# Fitting a nanobody to the strands and helix of HspQ

How can a binder cover greasy side chains without stranding the polar groups between them? That was the problem at this site on heat shock protein HspQ from Escherichia fergusonii, where strands mixed valines with histidines and acids, and a helix mixed leucines with polar residues. Every structure and outcome here was computed, with no measurement behind it.

The target sequence was: MIASKFGIGQQVRHSLLGYLGVVVDIDPVYSLAEPSPDELAVNDELRAAPWYHVVMEDDNGLPIHTYLAEAQLSSEMREEHPEQPSMDELARTIRKQLQAPRLRN

The starting nanobody was: QVQLVESGGGMVQPGGSLRLSCAASGFTFGYFVMSWVRRAPGKGPEWVSYIFSGGIRTDYADSVKGRFTISRDNAKNTLYLQMNSLKPEDTALYYCARTILGGRDIDNAIWGQGTQVTVSS

Predicted starting complex, target first:
């Protein structure tokens, strides 16, 4: 169990750029082999905090995968985004699949 | 209604190649992690590979690394599995799946009907 600020399926915002995102996976620490932390100038404090796999949309409305430190994200407070309906669909679908009940019955 | 329809299976000799396809509809395919899962005769489901929505992050079961390549074409809503150097132990029903945790939690995935791959002399 990792101590993370955001959960899988949660909608978030890039703190600087304002882009809406959906968390799709979480690493407890920086976990990519490439680019290495040294190539990104990621200091020891950032390396030891959670890193997030986040789906966002590019300027053309196409999905992109991003990898962001916890400090680069903030909570998204709105549940519905009429201009980005596929992002809402993704978040809702992830939450429903992770909450599938009664598998132990 | 979400649909996943696999195709491209068949019978091949050991060492042969096949390319599987999965046509997806009823959801925004390009946003989701997709996986291949297989079920050999008399066995439970085995995760084979996943690919993230952007296509860059992939992973494979150890038994298929170096031989299988997963890919996707988001413009065509299609997932692919290129299978090379096939072995008799690769004989299985192969399923396309929409998964959340990269295929390691397949119990909650949406699955297609599967396409049969048979590797024999």
């Amino acid at each position: 169990m990792i101590a993370s600020k955001f959960g899988i399926g949660q909608q978030v915002r890039h703190s600087l750029l304002g882009y809406l995102g959906v968390v799709v996976d979480i690493d407890p620490v920086y976990s990519l082999a490439e680019p290495s932390p040294d190539e990104l100038a990621v200091n020891d404090e950032l390396r030891a905090a959670p890193w997030y796999h986040v789906v966002m949309e590019d300027d053309n409305g196409l999905p992109i995968h991003t990898y962001l430190a916890e400090a680069q994200l903030s909570s998204e407070m709105r549940e519905e985004h009429p201009e980005q309906p596929s992002m809402d669909e993704l978040a809702r679908t992830i939450r429903k699949q992770l909450q599938a009940p009664r598998l132990r019955n | 209604q979400v649909q996943l329809v696999e195709s491209g299976g068949g019978m091949v000799q050991p060492g042969g190649s096949l390319r599987l396809s999965c046509a997806a509809s009823g959801f925004t395919f390009g946003y989701f992690v997709m996986s291949w899962v297989r079920r050999a005769p008399g066995k439970g489901p085995e995760w084979v590979s996943y690919i993230f929505s952007g296509g860059i992050r992939t992973d494979y079961a150890d038994s298929v690394k170096g031989r299988f390549t997963i890919s996707r074409d988001n413009a065509k809503n299609t997932l692919y599995l290129q299978m090379n150097s096939l072995k008799p132990e690769d004989t299985a029903l192969y399923y396309c799946a929409r998964t959340i945790l990269g295929g390691r939690d397949i119990d909650n995935a949406i699955w297609g009907q599967g396409t049969q791959v048979t590797v024999s002399s």

Numbering ran sequentially along each chain, without an antibody scheme. Each variant was made from the best design so far, the parent.

## CDR2 and the edge of CDR1

Ser53 to Ala appeared neutral for predicted binding. This CDR2 serine only grazed target Val55, and alanine grazed Val55 and His65, suggesting that the hydroxyl contributed little. The parent kept serine.

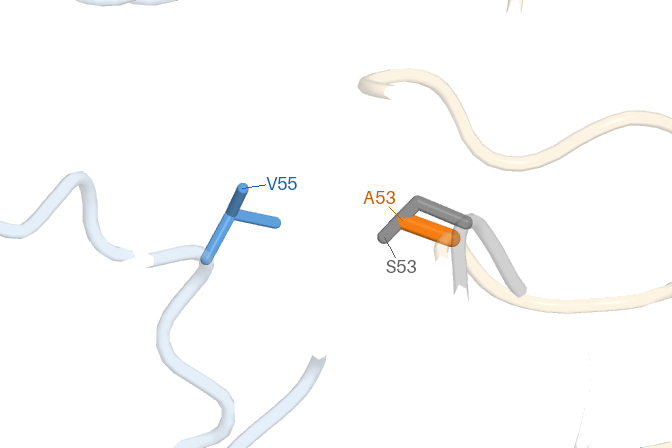
Ser53 to Ala beside target Val55, with the old side chain gray, the new one orange and the target's residues blue. Dashes in these pictures mark polar contacts in a single prediction; the discussion ignores those that don't recur across predictions.

For the Thr28 to Asn variant, predicted binding was slightly better. In CDR1, threonine had rested against target Ser86 and Glu89, with a backbone hydrogen bond to the latter. Asparagine hydrogen-bonded to both, so its amide may have suited this polar patch. Asn28 was carried forward.

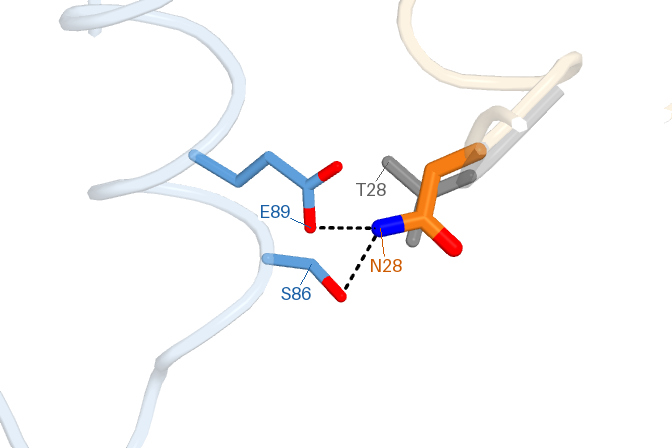
Thr28 to Asn, with target Ser86 and Glu89.

On Phe52 to Thr with Ile100 to Val, the computed verdict was weaker binding. Phenylalanine had lain against target His53 and His65, whereas threonine found no steady partner, and the pose shifted. Valine in CDR3 still met target Ile94, Gln97 and Leu98, making the missing ring the likelier cause.

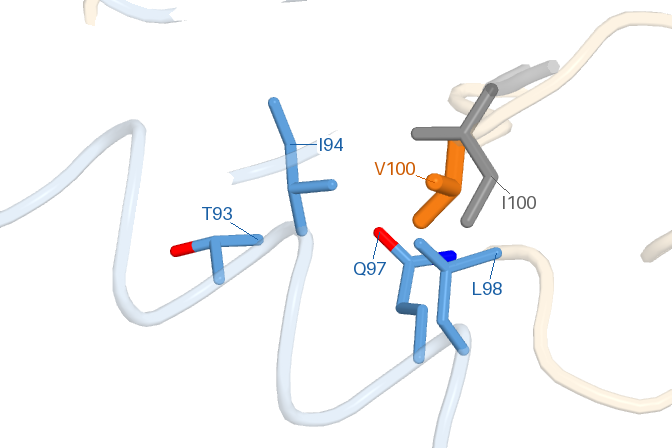
Ile100 to Val, with target Thr93, Ile94, Gln97 and Leu98.

When Phe52 to Thr and Arg57 to Tyr entered the parent, modelled binding weakened. Arginine had touched target Leu32, and tyrosine added His53, His65 and Tyr67, while binder Thr52 held only His65. A ring elsewhere in CDR2 apparently could not stand in for the phenylalanine.

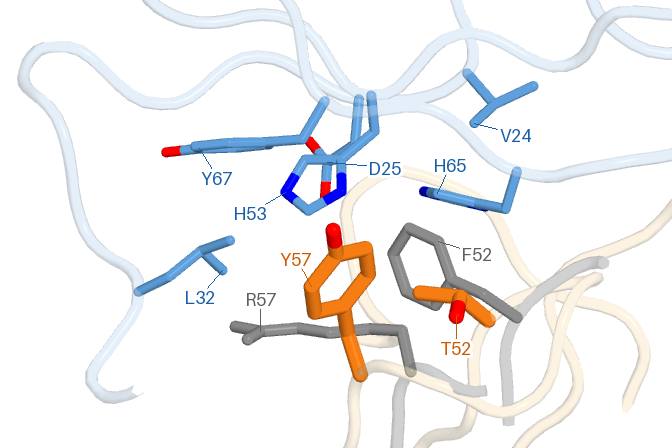
Arg57 to Tyr and Phe52 to Thr, with target Leu32, His53, His65 and Tyr67.

## CDR3 and the middle of CDR1

Asp107 to Gln with Asn108 to Thr was expected to leave the complex about as stable. Position 107 lost a marginal contact with target Arg102, while position 108 kept its backbone hydrogen bond to target Gln97 and reached Pro101. The pose shifted, with gains and losses that perhaps cancelled, and neither mutation was kept.

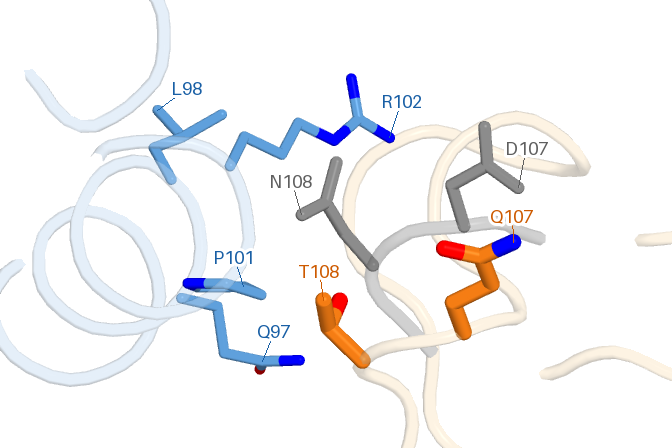
Asn108 to Thr and Asp107 to Gln, with target Gln97, Pro101 and Arg102.

Gly30 to Arg with Tyr31 to Trp appeared to compromise predicted binding severely, leaving no reliable pose. Glycine had only brushed target Pro63, but tyrosine had nestled among Glu57, Pro63, Ser86, Met87 and Leu90, hydrogen-bonding to Glu57 and the Gly61 backbone. Tryptophan, larger and without a hydroxyl, may have fitted poorly, although the arginine could also have been responsible.

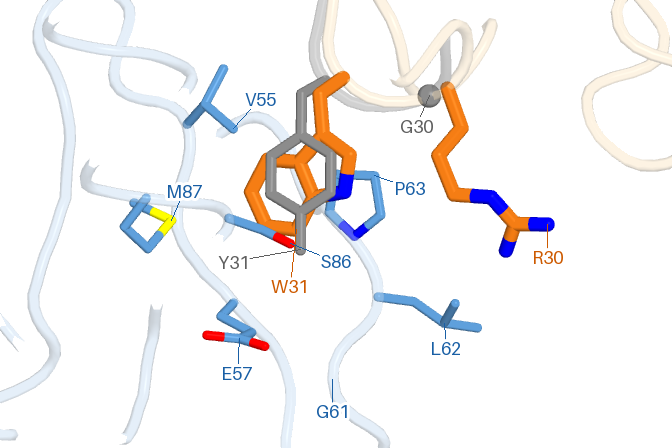
Tyr31 to Trp and Gly30 to Arg, with target Glu57, Gly61, Pro63 and Met87.

For the variant with Leu101 to Gly and Gly103 to Ala, predicted binding was far better. Leucine had leaned on target Ile8 and Leu98; glycine instead made a main-chain hydrogen bond with the backbone of target Val24. Position 103 had no steady contact before or after. Moving the flexible glycine may have let CDR3 settle against the strand, and both mutations were carried forward.

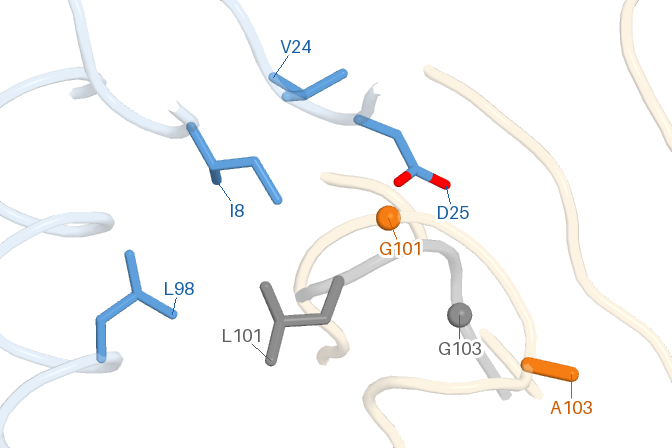
Leu101 to Gly and Gly103 to Ala, with target Ile8, Val24, Asp25 and Leu98.

## Across the strands and helix

For Phe52 to Thr with Ile100 to Val, now on this parent, the computed verdict was again weaker binding. Threonine hydrogen-bonded to target His65 but gave up the ring's contacts with Val24 and His53. Valine kept target Gln97 and Leu98 and added Ile94. The new hydrogen bond seemed poor compensation for a broad aromatic face.

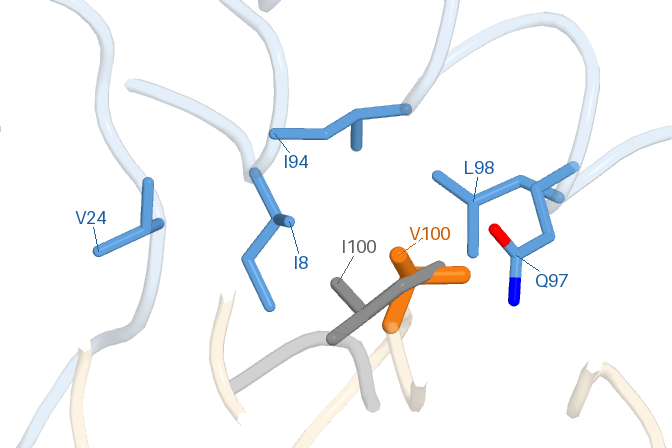
Ile100 to Val, with target Val24, Ile94, Gln97 and Leu98.

When Tyr31 to Arg and Gly54 to Phe were introduced, modelled binding fell sharply. The nanobody took a different pose, with arginine at target Val24 and Gln97, away from the tyrosine's niche. Position 54, formerly skimming target Pro63, now lay along the helix at Leu90, Thr93, Ile94 and Gln97. These plausible contacts apparently did not repay the loss of the original arrangement.

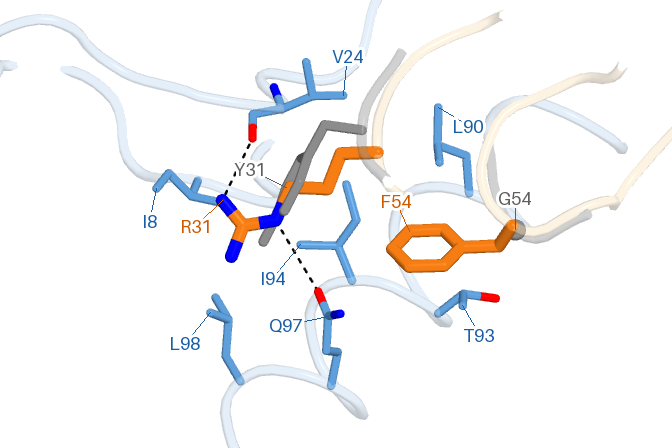
Tyr31 to Arg and Gly54 to Phe, with the parent overlaid on the new pose near target Val24, Leu90, Ile94 and Gln97.

Arg57 to Gln with Asn108 to Gln was expected to weaken the complex greatly. Arginine's packing against target Leu32 and His65 faded to glancing contact, and binder Phe52 lost target Val24. Position 108 kept its backbone bond to target Gln97, so the damage may have lain in CDR2.

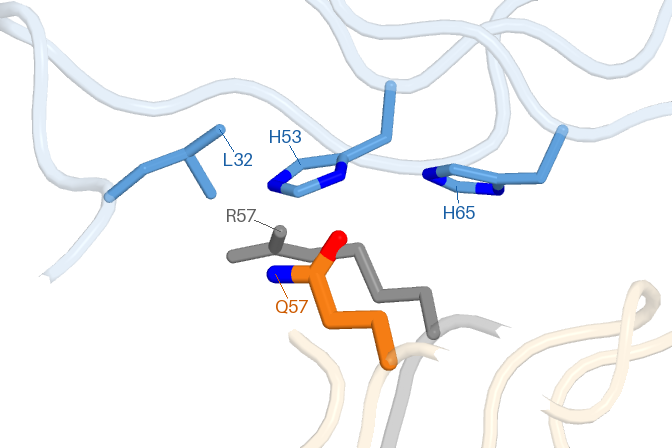
Arg57 to Gln, with target Leu32, His53 and His65.

Asn28 to Thr with Phe52 to Gln appeared to cut predicted binding sharply. Position 28 was only loosely engaged in either design. Glutamine hydrogen-bonded to target Asp25 but abandoned Val24, His53 and His65, again suggesting that this patch preferred a ring to a polar partner.

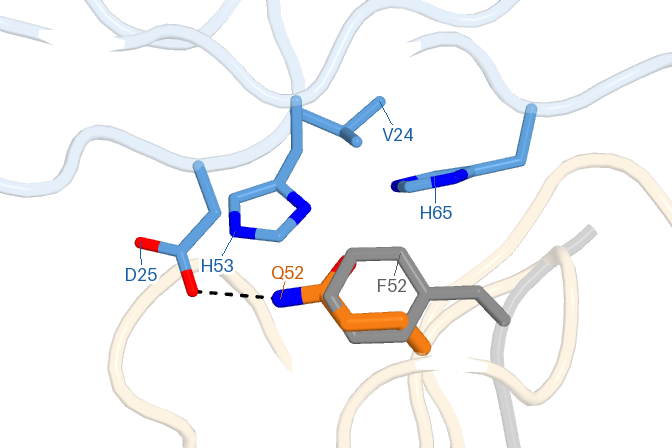
Phe52 to Gln, with target Val24, Asp25, His53 and His65.

For the variant with Phe52 to Leu and Ile100 to Asn, predicted binding was far worse, and no dependable pose emerged. One mutation removed the ring from the target's strands; the other put an amide where isoleucine had met target Gln97 and Leu98. Either could have been costly.

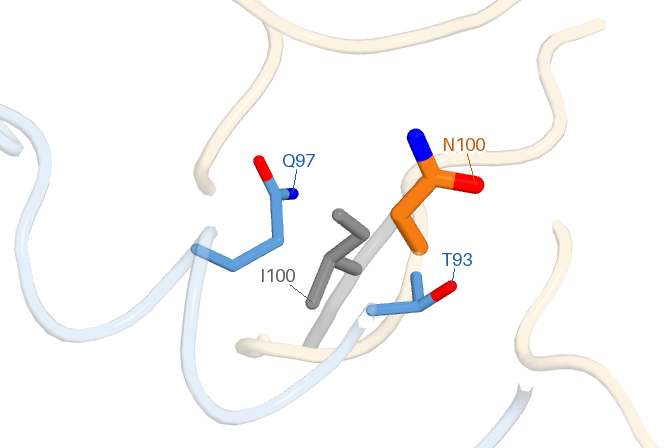
Ile100 to Asn, with the parent overlaid on the new pose near target Thr93 and Gln97.

On Ile100 to Val with Arg104 to Lys, the computed verdict was stronger binding. Valine touched target Ile94 as well as Gln97 and Leu98, and binder Phe52 gained target Asp25. The smaller side chain may have seated better on the helix, though a role for lysine remained possible even without steady contacts at position 104. Both mutations joined the parent.

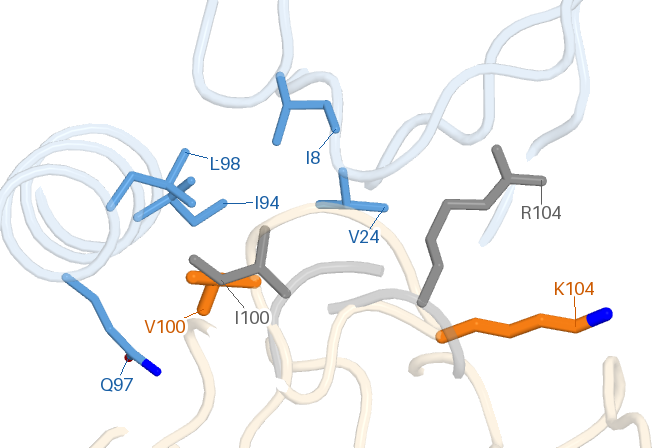
Ile100 to Val and Arg104 to Lys, with target Ile94, Gln97 and Leu98.

## Along the CDR3 backbone

When Gly102 to Ile and Asp107 to Gly were introduced, modelled binding dropped steeply, with no trustworthy pose. Glycine had sat lightly beside target Ile8, Val24 and Asp25, perhaps with no room for a branched side chain. The aspartate that had rested on target Arg102 was also gone.

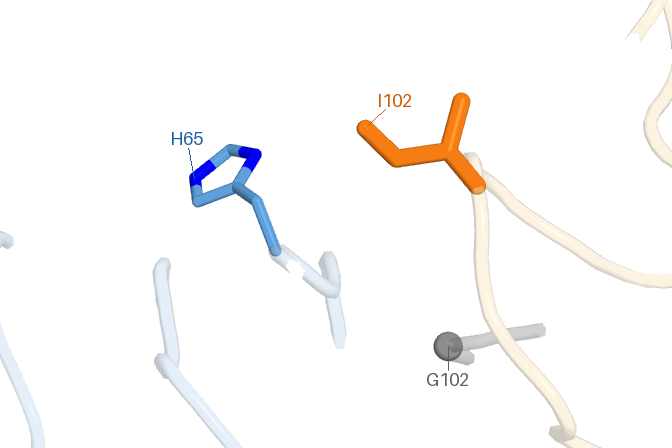
Gly102 to Ile, with the parent overlaid on the new pose near target His65.

Ala103 to Asn with Asn108 to Asp was expected to weaken the complex. In this parent, alanine made a backbone hydrogen bond to target Asp25, which asparagine lost. Aspartate stayed against target Gln97 and Leu98 and now bonded to Arg102 backbone to backbone. The loss at the strand was one plausible cause.

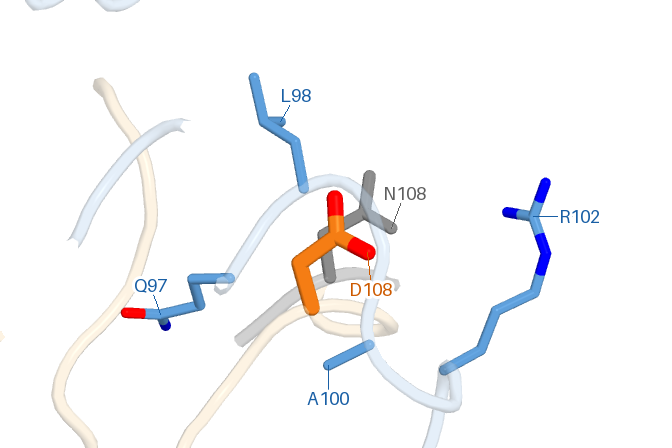
Asn108 to Asp, with target Gln97, Leu98 and Arg102.

Gly54 to Met with Arg98 to Thr appeared to damage predicted binding badly, and the nanobody could not be placed with confidence. Arginine had held target Gln97 through both backbone and side-chain hydrogen bonds. Shortening it, or adding bulk in CDR2 near target Pro63, might have disrupted the fit.

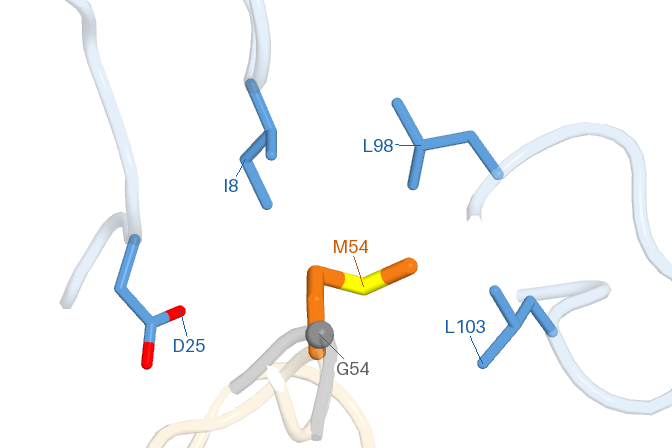
Gly54 to Met, with the parent overlaid on the new pose near target Ile8, Asp25, Leu98 and Leu103.

For the Ala103 to Gly variant, predicted binding was far worse. The backbone bond to target Asp25 survived, so the contacts did not explain the result. This lone reversion showed that the methyl group mattered in this parent, perhaps by restraining the loop.

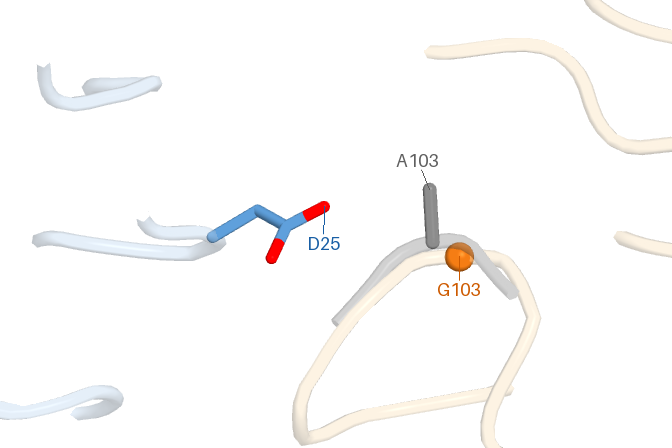
Ala103 to Gly, with target Asp25.

## CDR1 and CDR3 beside the helix

On Tyr31 to Phe with Val100 to Ile, the computed verdict was much weaker binding. Phenylalanine occupied the same niche but, lacking the hydroxyl, lost the hydrogen bonds to target Glu57 and Gly61. Isoleucine lost target Ile94. Both changes probably contributed, though their effects could not be separated.

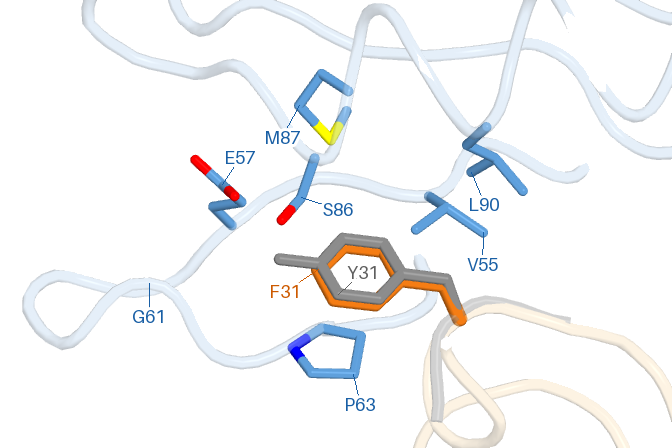
Tyr31 to Phe, with target Glu57, Gly61, Pro63, Met87 and Leu90.

When Thr99 to Val was introduced, modelled binding weakened greatly. Threonine had no steady target contact and valine scarcely reached target Gln97, so local contacts explained little. Elsewhere, binder Tyr31 lost its bond to target Gly61, and binder Arg39 approached the like-charged target Arg104. Since the two side chains were similar in shape, the hydroxyl may have helped organize CDR3.

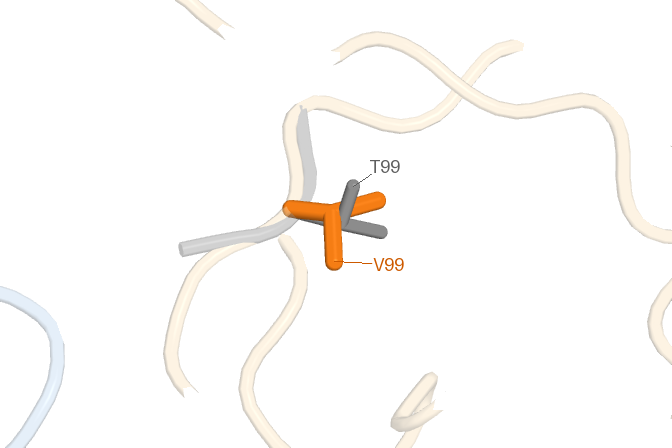
Thr99 to Val, with no target residue close enough to draw.

## The whole interface

The best design was the variant that introduced Val100 and Lys104, having inherited Asn28, Gly101 and Ala103. Its predicted binding was far better than that of the starting nanobody, and its interface was modelled with confidence.

Its sequence was: QVQLVESGGGMVQPGGSLRLSCAASGFNFGYFVMSWVRRAPGKGPEWVSYIFSGGIRTDYADSVKGRFTISRDNAKNTLYLQMNSLKPEDTALYYCARTVGGAKDIDNAIWGQGTQVTVSS

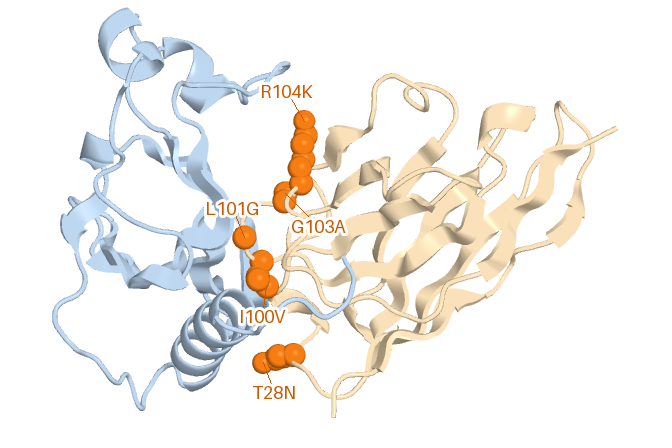
The final complex, with the target pale blue, the binder pale orange and side chains that differ from the start as orange spheres.

So what did HspQ want from a binder? The predictions favored two aromatic anchors: binder Tyr31, with its ring between the target's strands and helix and hydrogen bonds to Glu57 and Gly61, and binder Phe52, spread over target Val24, Asp25, His53 and His65. Every variant replacing either fared worse, although each carried a second mutation. At the helix, they favored a compact hydrophobic Val100 on the binder, with Arg98 and Asn108 hydrogen-bonding to target Gln97. At the edges, binder Asn28 offered a small polar gain, and the long, positive Arg57 ended in a salt bridge with target Glu39.

Within CDR3, the predictions favored Thr99, glycines at 101 and 102, and Ala103. They argued against trading the aromatic anchors for polar side chains, adding bulk at binder positions 54 or 102, and assuming that a side chain was dispensable because it made no contact with the target.